How does a binder grip a surface that mixes charged and greasy side chains on helices with an exposed stretch of backbone? It must cover the nonpolar patches while leaving partners for any polar groups it buries. That is the problem posed by this site on a DUF4158 domain-containing protein from Chloroflexota.

Target sequence: MSESAFSHEELLRDAKFKPEDIAEIHQRRRDNNRLGFAYQLAFVRLTNRLPAQQPLEILDELLTYVAVQLDIPGPAIAEYQQRRQTIVEHGGAVVDYLGLRSFGEGEIQADIYGRFREVP

Starting nanobody: QVQLAESGGGLVQPGGSLRLSCSASGGFSGNNITGWYRQAPGKQRELVASIISGDVVYTNYADSVKGRFTISRDNVEKRVYLEMNNLKPEDTAVYYCNALIRTDLYWGQGTQVTVSS

Modelled complex:
Amino acid sequence: MSESAFSHEELLRDAKFKPEDIAEIHQRRRDNNRLGFAYQLAFVRLTNRLPAQQPLEILDELLTYVAVQLDIPGPAIAEYQQRRQTIVEHGGAVVDYLGLRSFGEGEIQADIYGRFREVP
Amino acid sequence: QVQLAESGGGLVQPGGSLRLSCSASGGFSGNNITGWYRQAPGKQRELVASIISGDVVYTNYADSVKGRFTISRDNVEKRVYLEMNNLKPEDTAVYYCNALIRTDLYWGQGTQVTVSS
Repeated sequence: MSESAFSHEELLRDAKFKPEDIAEIHQRRRDNNRLGFAYQLAFVRLTNRLPAQQPLEILDELLTYVAVQLDIPGPAIAEYQQRRQTIVEHGGAVVDYLGLRSFGEGEIQADIYGRFREVP
Repeated sequence: QVQLAESGGGLVQPGGSLRLSCSASGGFSGNNITGWYRQAPGKQRELVASIISGDVVYTNYADSVKGRFTISRDNVEKRVYLEMNNLKPEDTAVYYCNALIRTDLYWGQGTQVTVSS
């Protein structure tokens, strides 16, 4: 067993999917794409930033947490890693889904601590 | 629908041990995420220990129980356990398990643990 890097409360708060999240994830049809999109969604919620895209930054514990919820084997992420354009597109889609785009520029605004926030 | 049940609570003296068990109706099938919580009278419910049972297993513990409590999963009996050693009066509480199975969160009814001389 490995010691967890995240508290259980953080994961339940930020990485547990709601029904609307599942609907958004299921806009992708293949398991690797579902896992990858969902992973990025959870990553942004937990860390308030996108994961690095090339290669996709993997937090193994978070990937496992996401994979368990979707009933998709975590190793499917390896196929997703090969899909560079898809990874970038999903990062953008996650930001759009969460409402984190800045006014008129398509960029995310960060506060003084480097966290995403919605622009009023 | 999944029903969770805790067992193994009781009255013990300080320094004693108990093993709590969490079971799901039909057994824990597949991978899941399980936690043990406790609530003492007049206090907020707090996480005690958690386990992510996926392709890799991850555990987490509250600082107050590290080194004394151990969470584990038994794949044969399909149960999650909390082994509690060196129990102290401040461990007195109702202990609850919960489980995230797929995207649905389930709670047990709780089991009383009382540590008293």

Numbering runs sequentially along each chain, without an antibody scheme. All structures here are predicted, and the changes in binding are computed from them rather than measured.

At the start, the binder's CDR2 lies along the target's N-terminus, pairing backbone to backbone with Ser2 and Ser4. Binder framework residues meet target His8 and Glu9, while CDR1 and CDR3 reach the helix bearing target Tyr65, Val68 and Gln69.

Round 1 is N31H + I52V + Y58V, and according to the prediction this variant binds far worse than the starting design. No reliable pose emerges. Originally, binder Asn31 rests on target Val68, Ile52 on target Glu61 and Tyr65, and Tyr58 spans target Ser2, Ser4, Glu61 and Thr64. The shorter valines may leave gaps, but the substitutions cannot be judged separately.

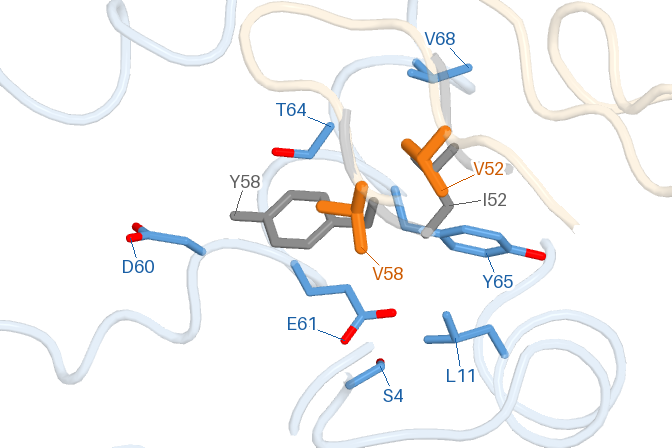
Y58V and I52V near target Glu61, Thr64 and Tyr65, with old side chains gray, new ones orange and target residues blue. Only one of the repeated predictions is pictured each time, with dashes for its possible hydrogen bonds; the text goes by what most predictions agree on, which may be fewer bonds.

In round 2, N32S + Y58L + L100Y presumably makes the binder much inferior to the best design so far. Its placement is uncertain. Binder Asn32 only grazes the target, but Leu100 sits against target Lys16, Tyr65 and Gln69. A ring could crowd that spot, just as losing one at 58 could leave a hollow.

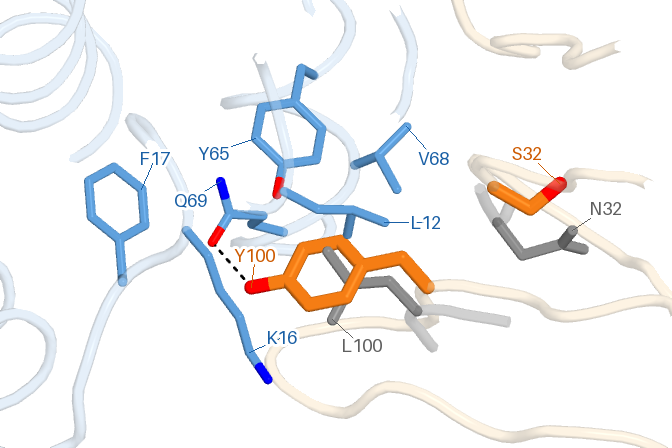
L100Y and N32S with target Lys16, Tyr65, Val68 and Gln69.

Round 3 evaluates T34D + S53T + Y58D, and the result is predicted to be a far looser binder. The model cannot settle on an arrangement. Binder Thr34 and Ser53 have little contact to lose, whereas Asp58 would bring negative charge near target Asp60 and Glu61, a plausible source of repulsion.

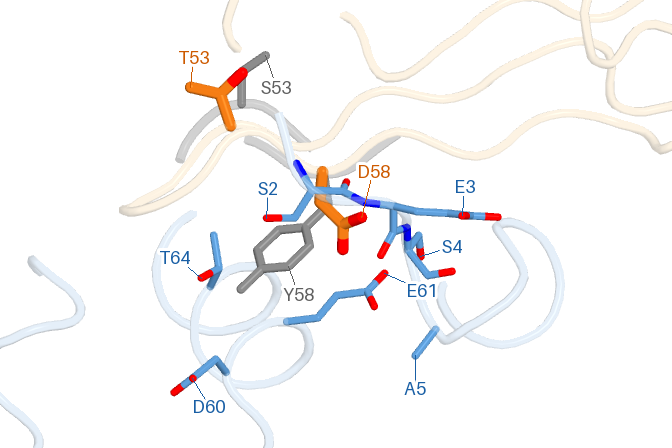
Y58D and S53T laid onto the earlier pose, near target Asp60, Glu61 and Thr64.

The round 4 variant, I52V + S53T + N98S, is predicted to bind far worse, and it lacks a dependable pose. Binder Ser53 and Asn98 only skim the target, leaving Ile52 with the most contact to lose. Trimming it may loosen the fit against target Tyr65, though this remains an inference.

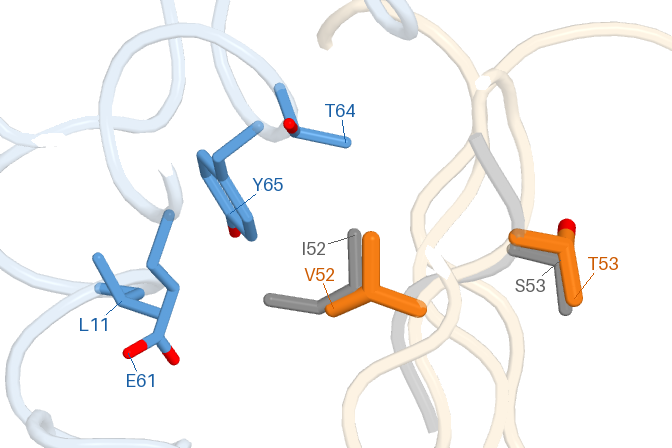
I52V and S53T laid onto the earlier pose, beside target Glu61 and Tyr65.

In round 5, N31I + D55I + Y58N presumably leaves the binder greatly inferior. No trustworthy complex is available to inspect. Isoleucine cannot reproduce the hydrogen bond from binder Asp55 to the target's Gly74 backbone, and asparagine offers much less surface than tyrosine.

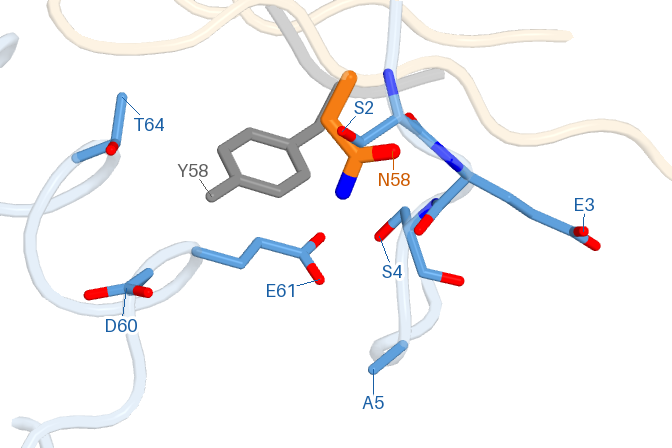
Y58N laid onto the earlier pose, among target Ser2, Ser4, Glu61 and Thr64.

Round 6 tests Y58Q alone and yields a binder predicted to be looser than the best design so far, still the starting one. Of the tyrosine's target partners, Gln58 keeps only Glu61, without the hydrogen bond to its backbone. Neighboring binder Val57 also loses its backbone pairing with target Ser2. The broad ring seems to hold the target's N-terminus and helix together against CDR2.

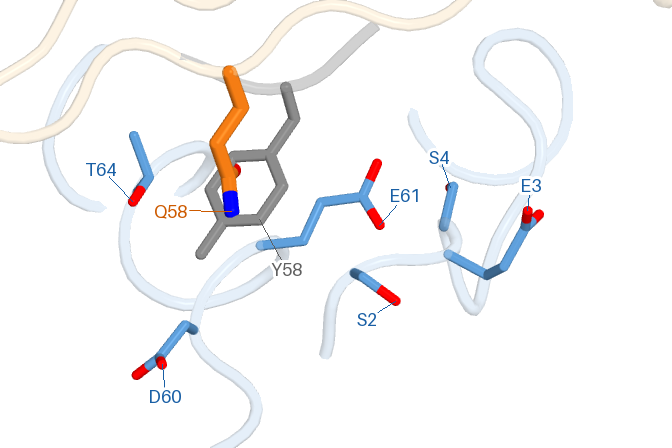
Y58Q with target Ser2, Ser4, Glu61 and Thr64.

Round 7 brings T103Q, which according to the prediction binds better. Binder Thr103 leans on target Ile22 and Gln69. The longer glutamine keeps Ile22 and hydrogen-bonds to the Gln69 backbone, while its own backbone bonds to target Lys16. Elsewhere, binder Asn98 replaces Tyr37 as the hydrogen-bond partner of target His8. Extra reach ending in an amide probably suits this spot, and T103Q is carried forward.

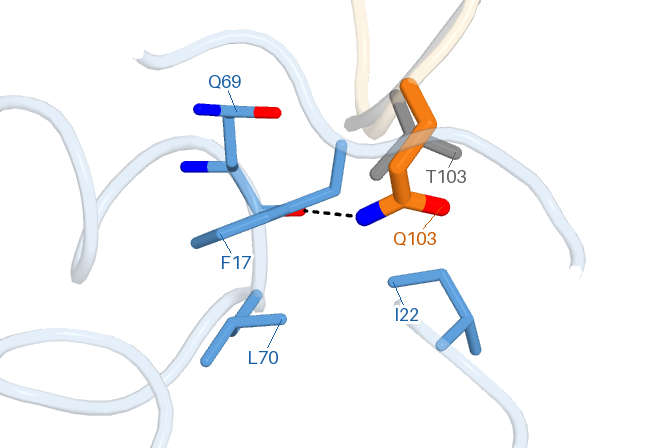
T103Q with target Phe17, Ile22 and Gln69.

In round 8, N32Y + I33L + Q103T presumably makes the binder inferior to the new best design. Binder Tyr32 merely brushes target Val68, and Leu33 trades Val68 for target His8. Thr103 retains the backbone bond to target Lys16 but loses the bond to Gln69, which may account for part of the decline.

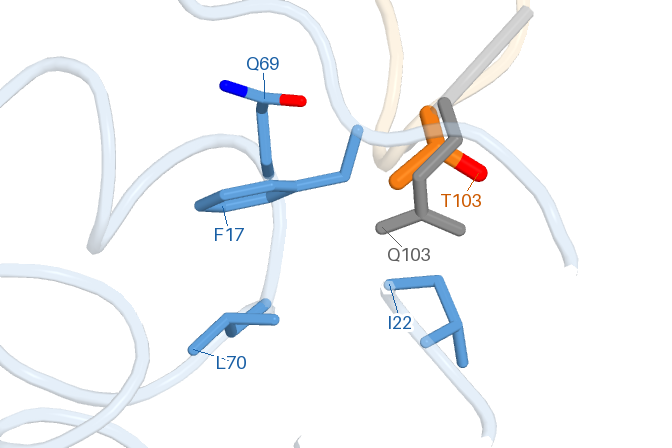
Q103T beside target Ile22 and Gln69.

Round 9 evaluates N32Y + Y58I + R102G, giving a binder expected to be far looser. Binder positions 32 and 102 stay at the fringe of the interface. Ile58, however, holds only target Glu61, and binder Val57 comes unpaired from target Ser2. The resemblance to Y58Q suggests that the missing ring contributes.

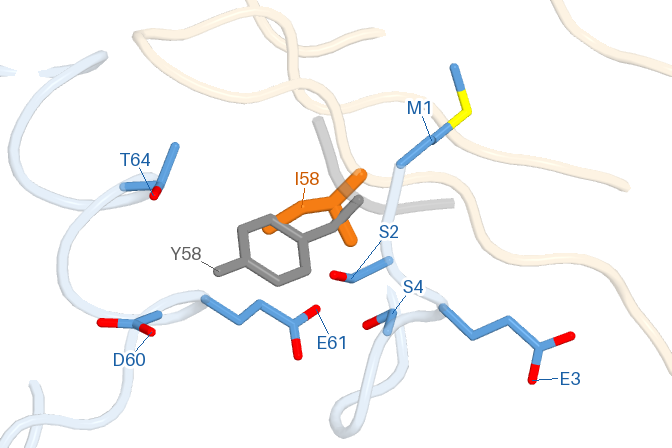
Y58I with target Ser2, Ser4, Asp60, Glu61 and Thr64.

The round 10 variant, N32Y alone, is predicted to bind worse. Like asparagine, tyrosine hardly meets target Val68. The losses appear elsewhere: binder Tyr37 leaves target Glu9, Leu105 leaves target Leu12, and Asn98 gives up its bond to target His8. The added bulk may shift how the binder sits.

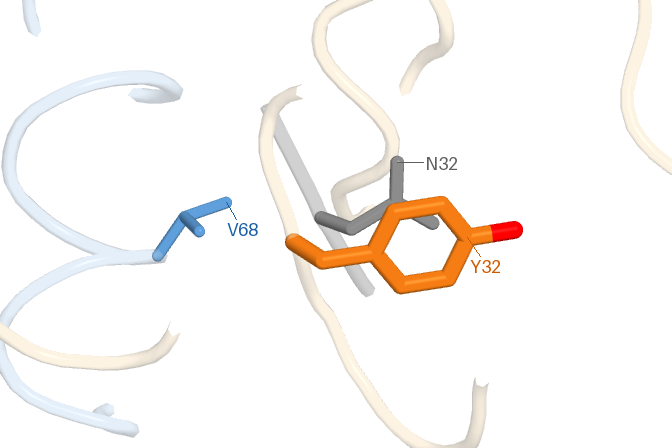
N32Y near target Val68.

In round 11, G54A + D55G + R102G presumably makes the binder superior to the best design so far. Binder Ala54 and Gly102 make only glancing contact, like their predecessors, and Gly55 gives up the bond to the target's Gly74 backbone. Binder Gln103 gains target Phe17, while Ile52 loses target Thr64. Glycine's freedom might let the loops settle, but the contacts do not clearly explain the gain or assign it to one substitution. All three are carried forward.

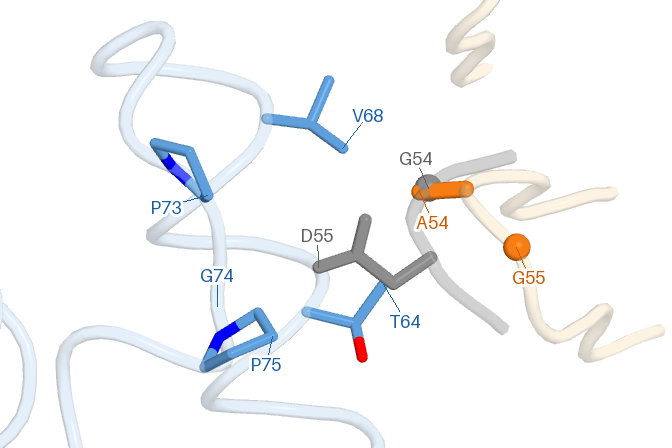
D55G and G54A near target Thr64, Val68 and Gly74.

Round 12 evaluates G102T, and the resulting binder is predicted to be looser than the round 11 design. Both residues scarcely reach target Gln69, so contacts offer no explanation. Threonine branches close to the backbone and may restrict the loop beside binder Gln103.

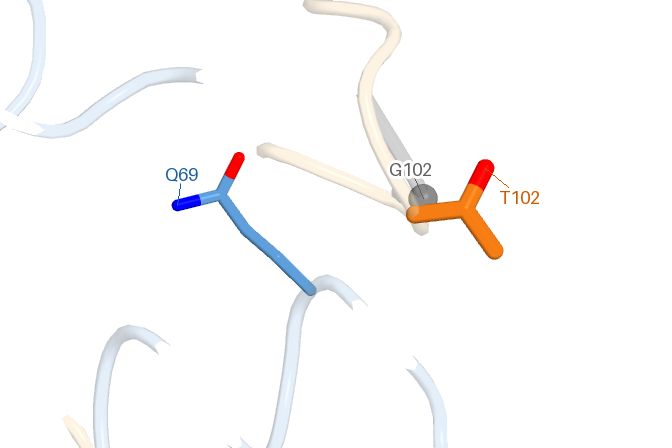
G102T near target Gln69.

According to the prediction, round 13's G30R + V57T + Q103T binds far worse. Binder Arg30 finds no lasting partner. Thr57 loses valine's contact with target Met1 and its backbone pairing with target Ser2, while Thr103 loses target Phe17 and the Gln69 bond. Both CDR2 and CDR3 thus give up contacts.

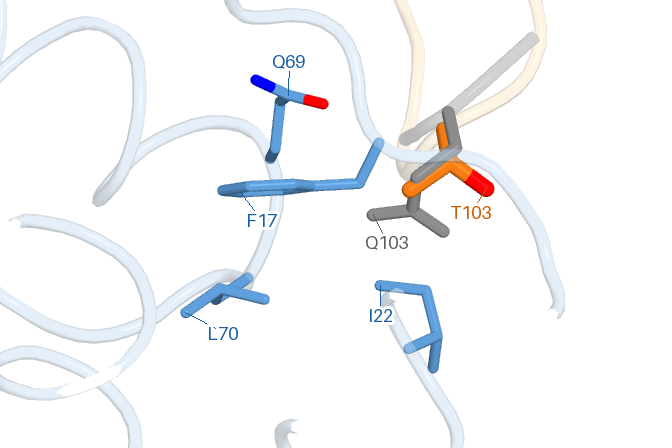
Q103T with target Phe17, Ile22 and Gln69.

In round 14, Q103T by itself presumably makes the binder far inferior. No convincing pose remains. Threonine is likely too short to match glutamine's reach across target Phe17, Ile22 and the Gln69 backbone. The penalty exceeds the gain in round 7, suggesting that a residue's value depends on its surroundings.

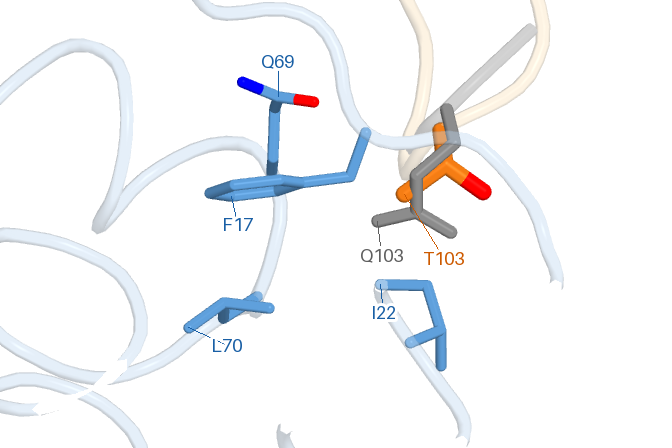
Q103T near target Phe17, Ile22 and Leu70.

Round 15 evaluates N32Y + I33L + Y58I, predicted to be a much looser binder. Binder Tyr32 stays peripheral, Leu33 moves from target Val68 toward His8 and Leu12, and Ile58 touches the helix but not target Ser2 or Ser4. Binder Tyr37 also leaves target His8 and Glu9. New contacts, including a bond from binder Asn31 to the target's Ile72 backbone, apparently fail to compensate.

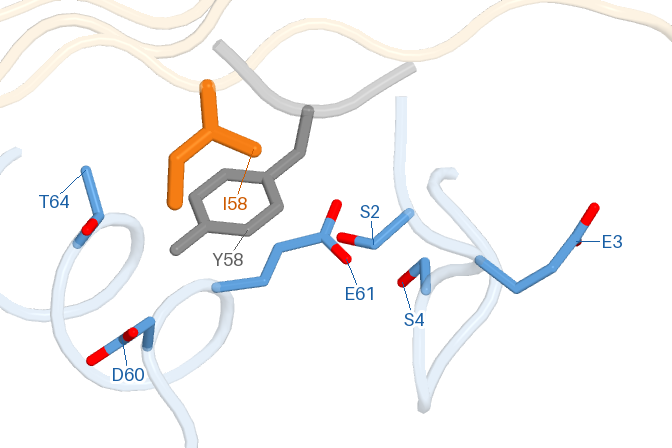
Y58I among target Ser2, Ser4, Asp60, Glu61 and Thr64.

Round 16 isolates Y58I, which according to the prediction binds far worse, with no well-defined pose. Isoleucine is hydrophobic but compact, and probably cannot span from target Ser2 and Ser4 to Glu61 and Thr64 as tyrosine does. Insufficient reach would fit every replacement tried here.

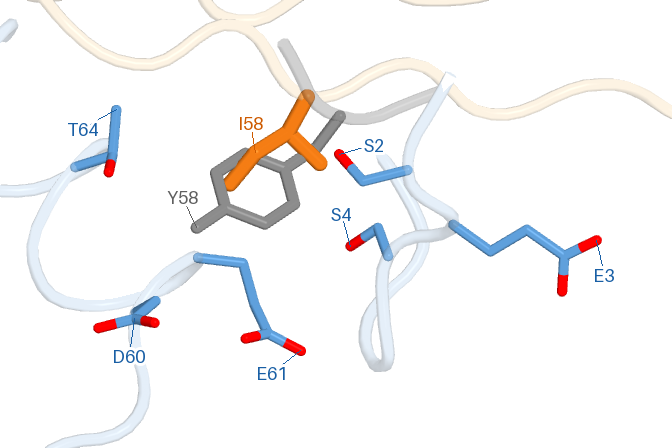
Y58I with target Ser2, Ser4, Glu61 and Thr64.

The best design overall comes from round 11 and carries G54A + D55G + R102G + T103Q. It is predicted to bind far better than the start, with a confidently modelled interface.

Final nanobody: QVQLAESGGGLVQPGGSLRLSCSASGGFSGNNITGWYRQAPGKQRELVASIISAGVVYTNYADSVKGRFTISRDNVEKRVYLEMNNLKPEDTAVYYCNALIGQDLYWGQGTQVTVSS

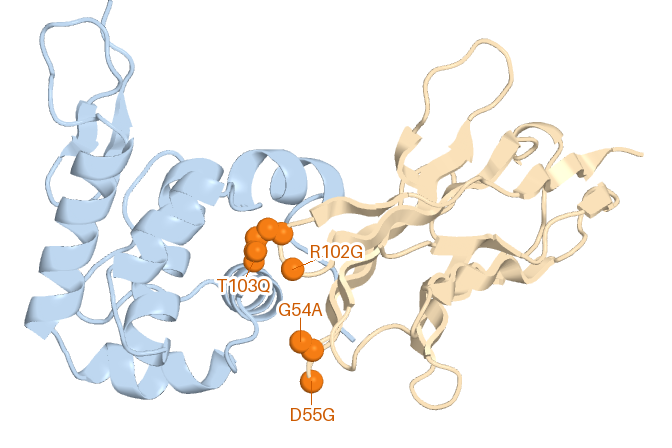
The final complex, target pale blue and binder pale orange, with side chains that differ from the start as orange spheres.

What does this target want? The predictions favor tyrosine at binder position 58, bridging the target's N-terminus and helix, with Val57 and Thr59 pairing along the N-terminal backbone. Other aromatics at 58 remain untested. They also favor glutamine at binder 103, long enough to meet target Phe17 and Ile22 and able to bond to the Gln69 backbone.

Between these anchors, the preferred model covers target Tyr65 with the binder's aliphatic Ile33, Ile52 and Leu100, and surrounds target His8 with Tyr37, Leu47, Ser50 and a hydrogen bond from Asn98, though none of these is tested alone. Small residues at binder 54, 55 and 102 are favored as a set. The predictions argue against smaller side chains at 58, threonine at 102 or 103, and tyrosine at 32, where bulk adds no useful contact.